# An antibody Fv against a bacterial plasmid stabilization system protein

The binder covers a stretch of β-sheet on a bacterial plasmid stabilization system protein, along with neighbouring loops and helices. Lysines and arginines on this surface surround a small hydrophobic patch.

Target sequence: MEIKYSEKSIKQITKIHKGDKKIAEKTLKTIEAYAKNPSGNFDIKVLKGKYGNFKRLRVGDFRVIFQEDKTDMLIYEIKHRKEAYND

Starting Fv: VH: QVQLQQSGPRLVRPSQTLSLTCAISGDSRSSSDYFVSWIRQSPSRGLEWLGRTDRSDTSYNKYAVSVESRITVNPDTSRNQFTLQLNSVTPEDTALYYCARDAGSELYSHELLYWGQGTLVTVSS VL: QSALTQPASVSGSPGQSITISCTGTSSDIGGNYDVHWYQQHPDKAPKVLLYEEDVRPSGVSSRFSGSKSGNTASLTISGLQAEDQADYHCQSFSSSDYTVFGGGTKLTVL

In silico complex, binder last:
Amino acid sequence: MEIKYSEKSIKQITKIHKGDKKIAEKTLKTIEAYAKNPSGNFDIKVLKGKYGNFKRLRVGDFRVIFQEDKTDMLIYEIKHRKEAYND
Amino acid sequence: QVQLQQSGPRLVRPSQTLSLTCAISGDSRSSSDYFVSWIRQSPSRGLEWLGRTDRSDTSYNKYAVSVESRITVNPDTSRNQFTLQLNSVTPEDTALYYCARDAGSELYSHELLYWGQGTLVTVSS
Amino acid sequence: QSALTQPASVSGSPGQSITISCTGTSSDIGGNYDVHWYQQHPDKAPKVLLYEEDVRPSGVSSRFSGSKSGNTASLTISGLQAEDQADYHCQSFSSSDYTVFGGGTKLTVL
């Protein structure tokens, strides 16, 4: 699948990278690995919604919220469970 | 340690506006990436989530359907504070009011790790 | 009314196990949204006990465990102790109501 990041998710991962480069790289690599082989060993939940479903990928304390179709993986949010990182 | 300190009046007359303030301190990772949620607690209804505000962009604010016509939650970035306003109160709005730090996902709620001390508000003549 | 249904009270003797249920709908717990549990002692704010159904934060005893099936999440307290006497709340998410709580459960240790 081709990965497309929302403007919000780009800002979020950029902030994470400034605070902890290693975890930001791990999160991006996990997203890329999922896009290449979604049937792999990933911590995914399907969130059922009134106007469509989202998926949540867990990477350590981070949660990646996205949608996918056969061709695209659309990243909406990348959030830390406990706290946010500064610029 | 993140700390949330609440302030506001403890007695409000019916039909008036309830106004509460939540001040946040001790955050070594200062950021615009979190929400502040407001929750109230009463013996008859237990915990009731009222709404949340995004610190940086109030267009992402969410409100409980039960109060959405009467509520405003806003940041006050000049004072590192957040406010709750609930209009046209009745005795049924009598409760213990909390603010809590919320990680701020648009599409679901995270656990609320940091809570204020609570403010008991009585709505009475 | 609370969006999630909990028993109003539960009791047990020291050393016993008890379970507190939290039942939602297909729109919240049944929609696979996360369930969080809070412990609240008298005159204190709620404190996270479990997050994401069954994950214990640092400092929370392994006597506390959680599970979820269908529309129902469960909190189990094994080896009940006097200090476990508190109110317990569950939390989830609904696409129509956003953050939702249960009505709370008062646990009495006999």
């Amino acid at each position: 699948m081709e990965i497309k990041y929302s403007e919000k998710s780009i800002k979020q991962i950029t902030k994470i990278h400034k605070g902890d480069k290693k975890i930001a790289e791990k999160t991006l690599k996990t997203i890329e690995a999922y896009a290449k082989n979604p049937s792999g060993n990933f911590d995914i939940k399907v969130l059922k919604g009134k106007y469509g479903n989202f998926k949540r990928l867990r990477v350590g304390d981070f949660r990646v919220i996205f949608q996918e179709d056969k061709t695209d993986m659309l990243i909406y949010e990348i959030k830390h469970r406990k706290e946010a990182y500064n610029d | 340690q993140v700390q949330l300190q609440q302030s506001g009046p403890r007695l409000v007359r019916p039909s008036q506006t309830l106004s509460l303030t939540c001040a946040i301190s001790g955050d070594s990772r200062s950021s615009s990436d979190y929400f502040v949620s407001w929750i109230r607690q009463s013996p008859s209804r237990g915990l009731e989530w009222l709404g949340r505000t995004d610190r940086s962009d109030t267009s992402y604010n969410k409100y409980a359907v039960s109060v959405e016509s009467r509520i405003t939650v806003n940041p006050d970035t000049s004072r590192n504070q957040f406010t709750l306003q609930l209009n046209s109160v009745t005795p049924e709005d009598t409760a213990l009011y909390y603010c809590a730090r919320d990680a701020g996902s648009e599409l679901y709620s995270h656990e609320l790790l940091y809570w204020g001390q609570g403010t008991l508000v009585t709505v009475s003549s | 009314q609370s969006a999630l249904t909990q028993p109003a009270s539960v009791s047990g003797s020291p050393g016993q196990s008890i379970t507190i249920s939290c039942t939602g709908t297909s729109s919240d717990i049944g929609g696979n949204y996360d369930v969080h549990w809070y412990q609240q002692h008298p005159d204190k704010a709620p404190k996270v006990l479990l997050y994401e159904e069954d994950v214990r934060p640092s400092g929370v005893s392994s006597r506390f465990s959680g599970s979820k099936s269908g529309n129902t999440a469960s909190l189990t307290i094994s080896g009940l102790q006097a200090e476990d006497q508190a109110d317990y709340h569950c939390q989830s998410f609904s696409s129509s109501d956003y953050t939702v709580f249960g009505g709370g459960t008062k646990l009495t240790v006999l």

All structures and binding outcomes here are computed rather than measured. Numbering is sequential along each chain, not by an antibody scheme. Each variant is built on, and compared with, the working design, meaning the best so far.

## 1. Heavy-chain S32T and L113H

If heavy-chain S32T and L113H were made, binding would probably be compromised. Thr32 keeps serine's hydrogen bond to target Lys15, while His113 leaves target Lys82 for Ala84 and Tyr85. Light-chain salt bridges to target Lys45 and Arg56 are lost, which may outweigh new ones on the heavy chain.

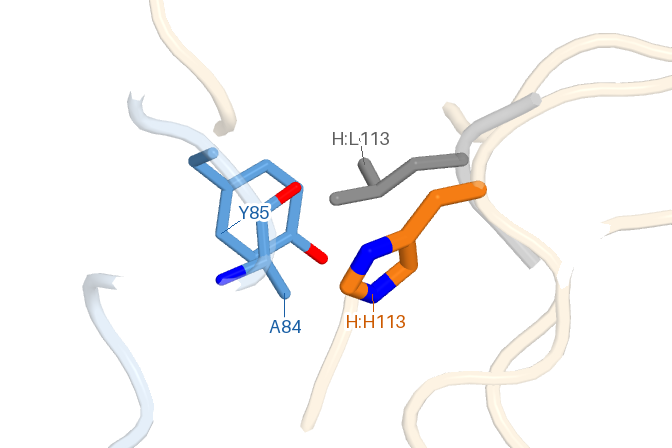
Heavy-chain L113H near target Ala84 and Tyr85, with the old binder laid onto the new pose, the old side chain gray, the new one orange and target residues blue. Each close-up shows one of several predicted models, with close polar atoms joined by dashes; the text goes by what most predictions agree on, which may be fewer bonds.

## 2. Light-chain N32Q and E52N

Applied together, light-chain N32Q and E52N are predicted to be highly detrimental. Beforehand, Asn32 hydrogen-bonds to the target's Val46 backbone, and Glu52 pairs with target Arg56, Arg58 and Arg63. The variant cannot be placed reliably, so losing the acid beside those arginines is only a plausible cause.

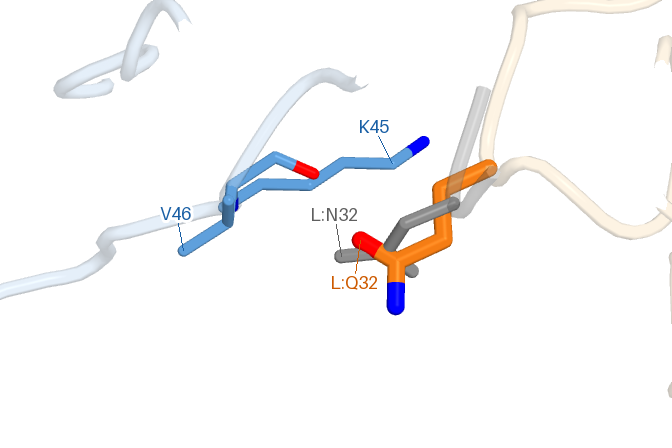
Light-chain N32Q beside target Lys45 and Val46.

## 3. Heavy-chain R29I and S32Y

Here the binder carries heavy-chain R29I and S32Y, and roughly matches the working design in predicted binding. Arg29's salt bridge to target Glu83 and Ser32's hydrogen bond to target Lys15 vanish without replacement, so neither seems essential. The swaps are not kept.

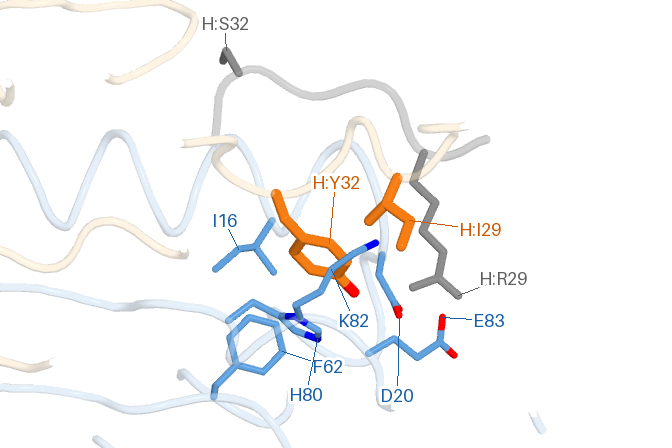
Heavy-chain R29I and S32Y near target His80, Lys82 and Glu83, with the old binder laid onto the new pose.

## 4. Heavy-chain Y108I and H110Q

Were the binder to take on heavy-chain Y108I and H110Q, the expected result would be improved binding. In CDR-H3, Ile108 keeps tyrosine's contacts with target Leu47, Arg56 and Ile65 and adds Phe54. Gln110 gives up histidine's contact with target Arg63.

Compact, branched isoleucine may fit the hydrophobic patch better, but the pose shifts and neither swap is tested alone. Both enter the working design.

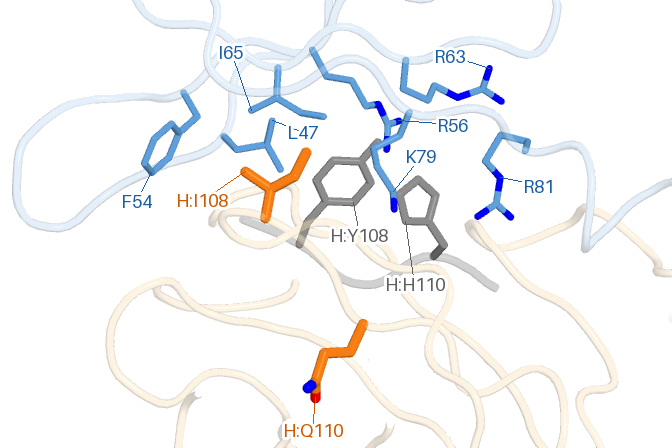
Heavy-chain Y108I and H110Q with target Leu47, Phe54, Arg56, Arg63 and Ile65.

## 5. Heavy-chain L107I and I108L

Swapping in heavy-chain L107I and I108L is predicted to leave a weaker binder. Position 107 gains target Ile65 but loses its backbone hydrogen bond to target Glu77. Leu108 meets target Arg63 and lets go of Leu47 and Phe54. Leucine and isoleucine are isomers, so shape probably matters here beyond hydrophobicity.

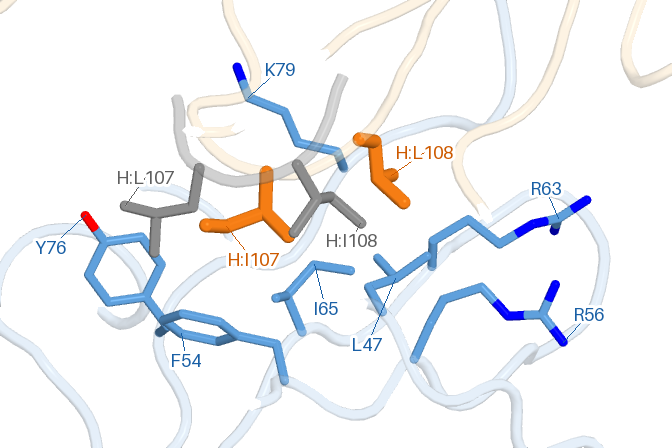
Heavy-chain L107I and I108L among target Leu47, Phe54, Arg63, Ile65 and Tyr76.

## 6. Heavy-chain D33E and I108L

Heavy-chain D33E with I108L is a predicted loss for binding. The longer Glu33 touches target Lys15 but lacks aspartate's salt bridge. In a shifted pose, Leu108 again misses target Leu47 and Phe54, and now Arg56 too. The repetition casts suspicion on leucine without isolating it.

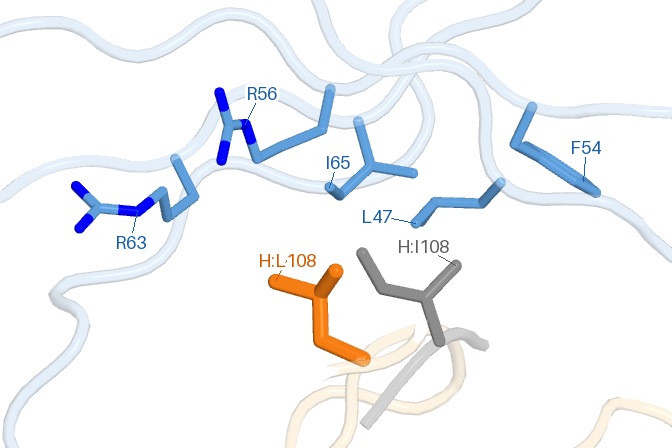
Heavy-chain I108L with target Leu47, Phe54, Arg56, Arg63 and Ile65.

## 7. Heavy-chain A103Y and light-chain G31Y

If heavy-chain A103Y and light-chain G31Y were made, binding would probably suffer badly. Position 103 only grazes target Lys79 either way. Tyr31 leans against target Lys48 but forfeits glycine's backbone-to-backbone hydrogen bond. Glycine allows backbone angles that other residues resist, which CDR-L1 may need here.

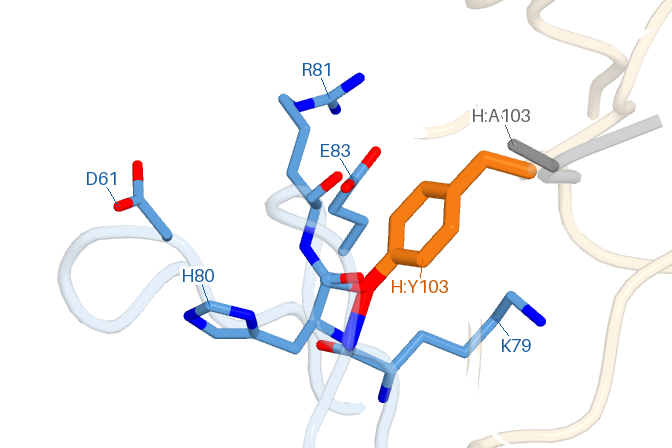
Heavy-chain A103Y near target Lys79, His80 and Arg81.

## 8. Heavy-chain L107V and Y114V

Heavy-chain L107V and Y114V are predicted to be detrimental to binding. Val107 still meets target Phe54 and Tyr76, but the backbone hydrogen bond to Glu77 goes. Val114 trades tyrosine's contact with target Asp87 for a faint brush with Ala84. The smaller side chains may fill the interface less well.

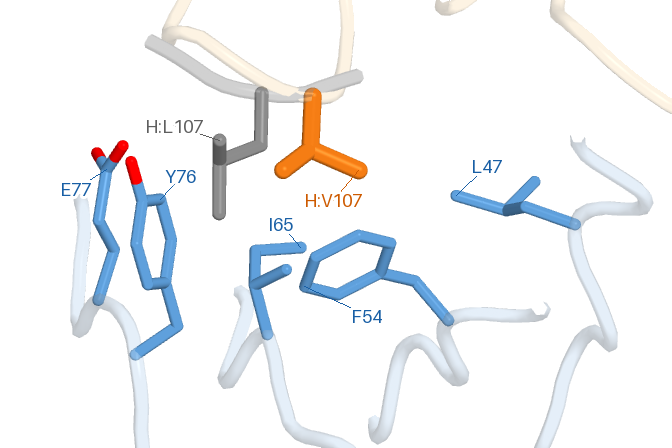
Heavy-chain L107V with target Phe54, Tyr76 and Glu77.

## 9. Heavy-chain E111R and light-chain E52D

Carrying heavy-chain E111R and light-chain E52D, the binder falls far below the working design in modelled binding. Beforehand, Glu111 has no stable partner, while Glu52 pairs with target Arg58, Arg63 and Arg81. No dependable pose emerges. An added arginine may be repelled by this basic surface, and aspartate has less reach than glutamate.

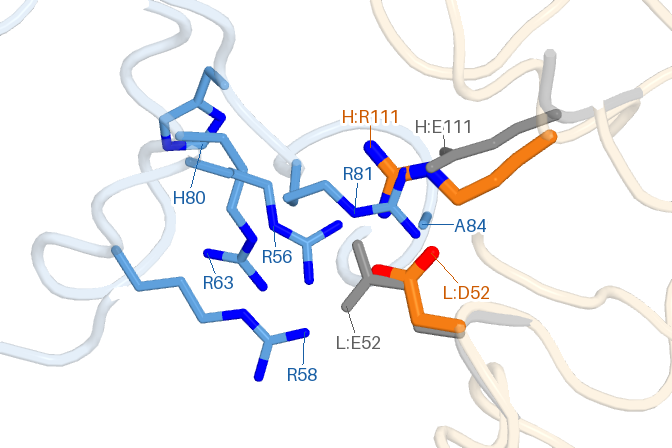
Heavy-chain E111R and light-chain E52D, laid onto the earlier pose near target Arg58, Arg63 and Arg81.

## 10. Heavy-chain L113M and light-chain E52D

Were the binder to adopt heavy-chain L113M and light-chain E52D, predicted binding would hardly change. Met113 keeps target Ala84 and adds Tyr85, while Asp52 retains only the bridge to target Arg81. A gain may offset a loss, or the shorter acid may suffice. This makes heavy-chain E111R the likelier culprit in variant 9. Neither swap is kept.

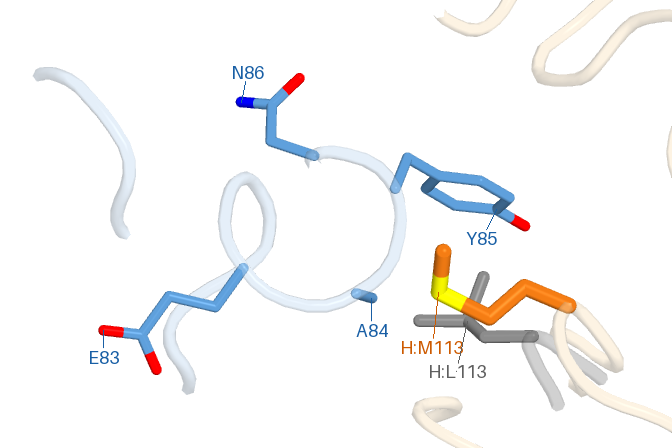
Heavy-chain L113M beside target Ala84 and Tyr85.

## 11. Light-chain Y33F and E52L

Swapping in light-chain Y33F and E52L is expected to leave a much weaker binder. Phe33 still rests on target Leu47 and Lys48 but, lacking a hydroxyl, makes no hydrogen bond to the Lys48 backbone. Leu52 touches target Arg81 yet cannot form glutamate's salt bridges. Nonpolar contact apparently cannot replace one or both of these polar links.

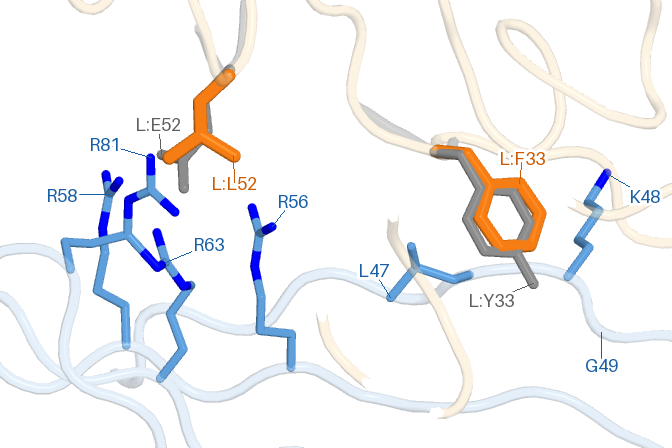
Light-chain Y33F and E52L with target Leu47, Lys48, Arg58, Arg63 and Arg81.

## 12. Light-chain Y33M and S58I

Light-chain Y33M with S58I is a large predicted loss. The variant's placement is too uncertain to read contacts from. Since Ser58 only skims target Tyr85, the stronger suspect is removing Tyr33's ring and hydroxyl from target Leu47 and Lys48.

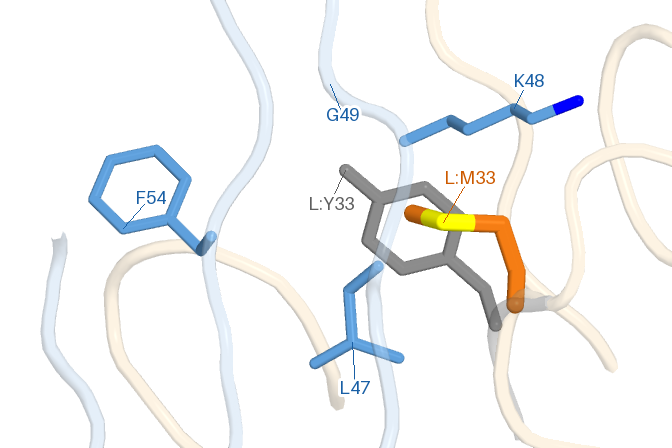
Light-chain Y33M near target Leu47, Lys48 and Gly49.

## 13. Heavy-chain F35Y and I108W

If heavy-chain F35Y and I108W were made, binding would probably weaken. Position 35 stays at the edge of contact with target Lys8. Trp108 lies against target Arg63 and Ile65, abandoning Leu47, Phe54 and Arg56, and heavy-chain Leu107 loses its bond to target Glu77. The indole may be too bulky for isoleucine's place.

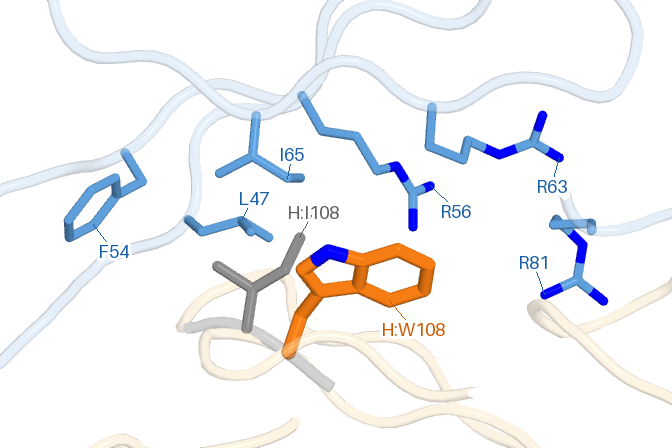
Heavy-chain I108W with target Leu47, Phe54, Arg63 and Ile65.

## 14. Heavy-chain E106R and light-chain G31F

Applied to this binder, heavy-chain E106R and light-chain G31F are predicted to be severely detrimental. Glu106's salt bridge to target Lys8 and backbone bond to Glu77 disappear. The pose shifts, leaving Arg106 against target Tyr51 and the like-charged Lys50. Phe31 loses glycine's bond to target Lys48, echoing variant 7. Either swap could drive the loss.

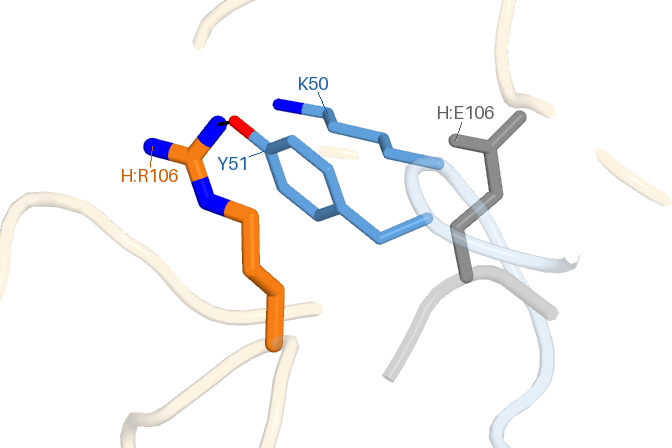
Heavy-chain E106R near target Lys50 and Tyr51, with the old binder laid onto the new pose.

## 15. Heavy-chain R29L and light-chain S95Q

Here the binder carries heavy-chain R29L and light-chain S95Q, and outperforms the working design in predicted binding. Position 29 has no lasting target contact before or after. In CDR-L3, Gln95 keeps serine's hydrogen bond to the target's Lys50 backbone, adds bonds to the Tyr51 and Gly52 backbones, and nestles against Gly49, Tyr51 and Phe54.

Glutamine's longer reach and its amide, both donor and acceptor, are the likely explanation, although the swap is not isolated. Both swaps enter the working design.

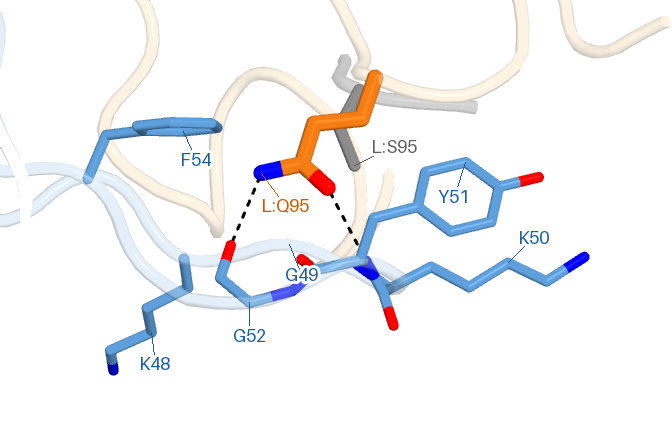
Light-chain S95Q with target Gly49, Lys50, Tyr51, Gly52 and Phe54.

## 16. Heavy-chain I108D and light-chain G31K

Were the binder to take on heavy-chain I108D and light-chain G31K, a steep loss of binding would be expected. With no trustworthy pose, only chemistry offers reasons. Asp108 would bring charge to the target's hydrophobic patch, and Lys31 would replace a flexible glycine with a positive residue beside target Lys48.

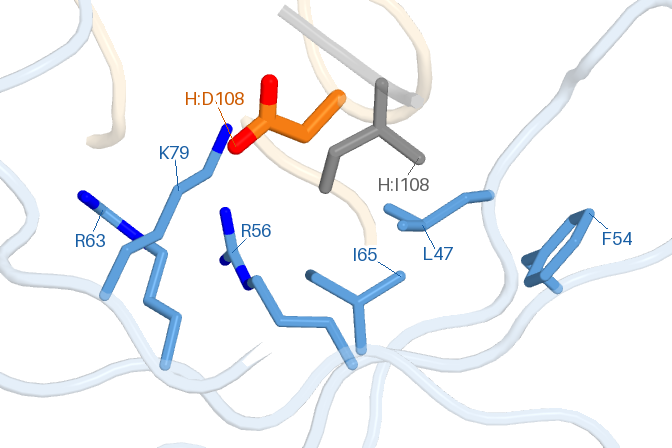
Heavy-chain I108D near target Leu47, Phe54 and Ile65.

## 17. Light-chain Y33Q and D34K

Swapping in light-chain Y33Q and D34K is predicted to leave a far weaker binder. The complex again has no reliable arrangement. Gln33 removes the ring that covers target Leu47 and Lys48. Lys34 replaces an acid paired with target Lys45 and Arg56, plausibly turning attraction into repulsion.

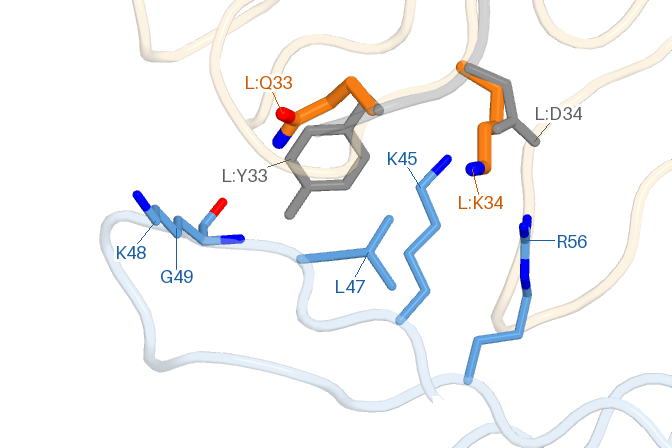
Light-chain Y33Q and D34K, laid onto the earlier pose near target Lys45, Leu47, Lys48 and Arg56.

## What this target wants

The best design overall is variant 15, carrying heavy-chain R29L, Y108I and H110Q with light-chain S95Q. It is predicted to bind better than the start, and its interface is modelled with moderate confidence.

Final Fv: VH: QVQLQQSGPRLVRPSQTLSLTCAISGDSLSSSDYFVSWIRQSPSRGLEWLGRTDRSDTSYNKYAVSVESRITVNPDTSRNQFTLQLNSVTPEDTALYYCARDAGSELISQELLYWGQGTLVTVSS VL: QSALTQPASVSGSPGQSITISCTGTSSDIGGNYDVHWYQQHPDKAPKVLLYEEDVRPSGVSSRFSGSKSGNTASLTISGLQAEDQADYHCQSFSQSDYTVFGGGTKLTVL

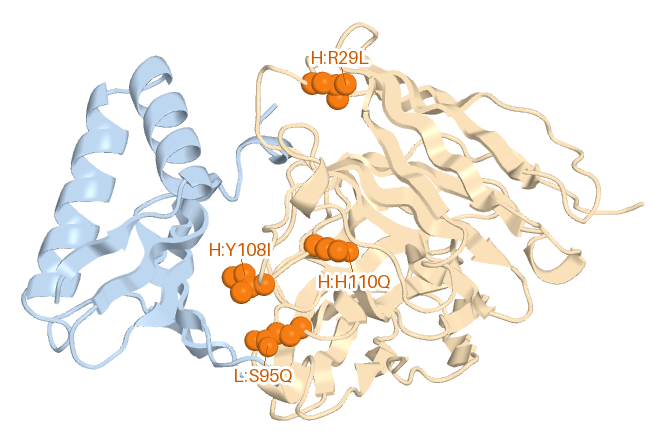
The final complex, with the target pale blue, the binder pale orange and side chains that differ from the start as orange spheres.

Because swaps come in pairs, preferences at single positions remain inferences. On the heavy chain, the predictions favor Ile108 over target Leu47, Phe54 and Ile65, with Leu107 against target Phe54 and Tyr76 and bonded through its backbone to Glu77. Next to them, heavy-chain Glu106 supplies an acid for target Lys8.

On the light chain, they favor hydrogen bonds to the target's loop backbone: Gly31 and Tyr33 to target Lys48, and Gln95 to target Lys50 through Gly52. They also favor acids facing basic residues, with Asp34 at target Lys45 and Arg56, and glutamate or perhaps aspartate at position 52 near target Arg81.

The predictions disfavor leucine, tryptophan or aspartate at heavy-chain 108, and β-branched residues at heavy-chain 107. They weigh heavily against variants that enlarge light-chain Gly31, replace light-chain Tyr33, neutralize light-chain Glu52 or turn acids into bases near this positively charged surface.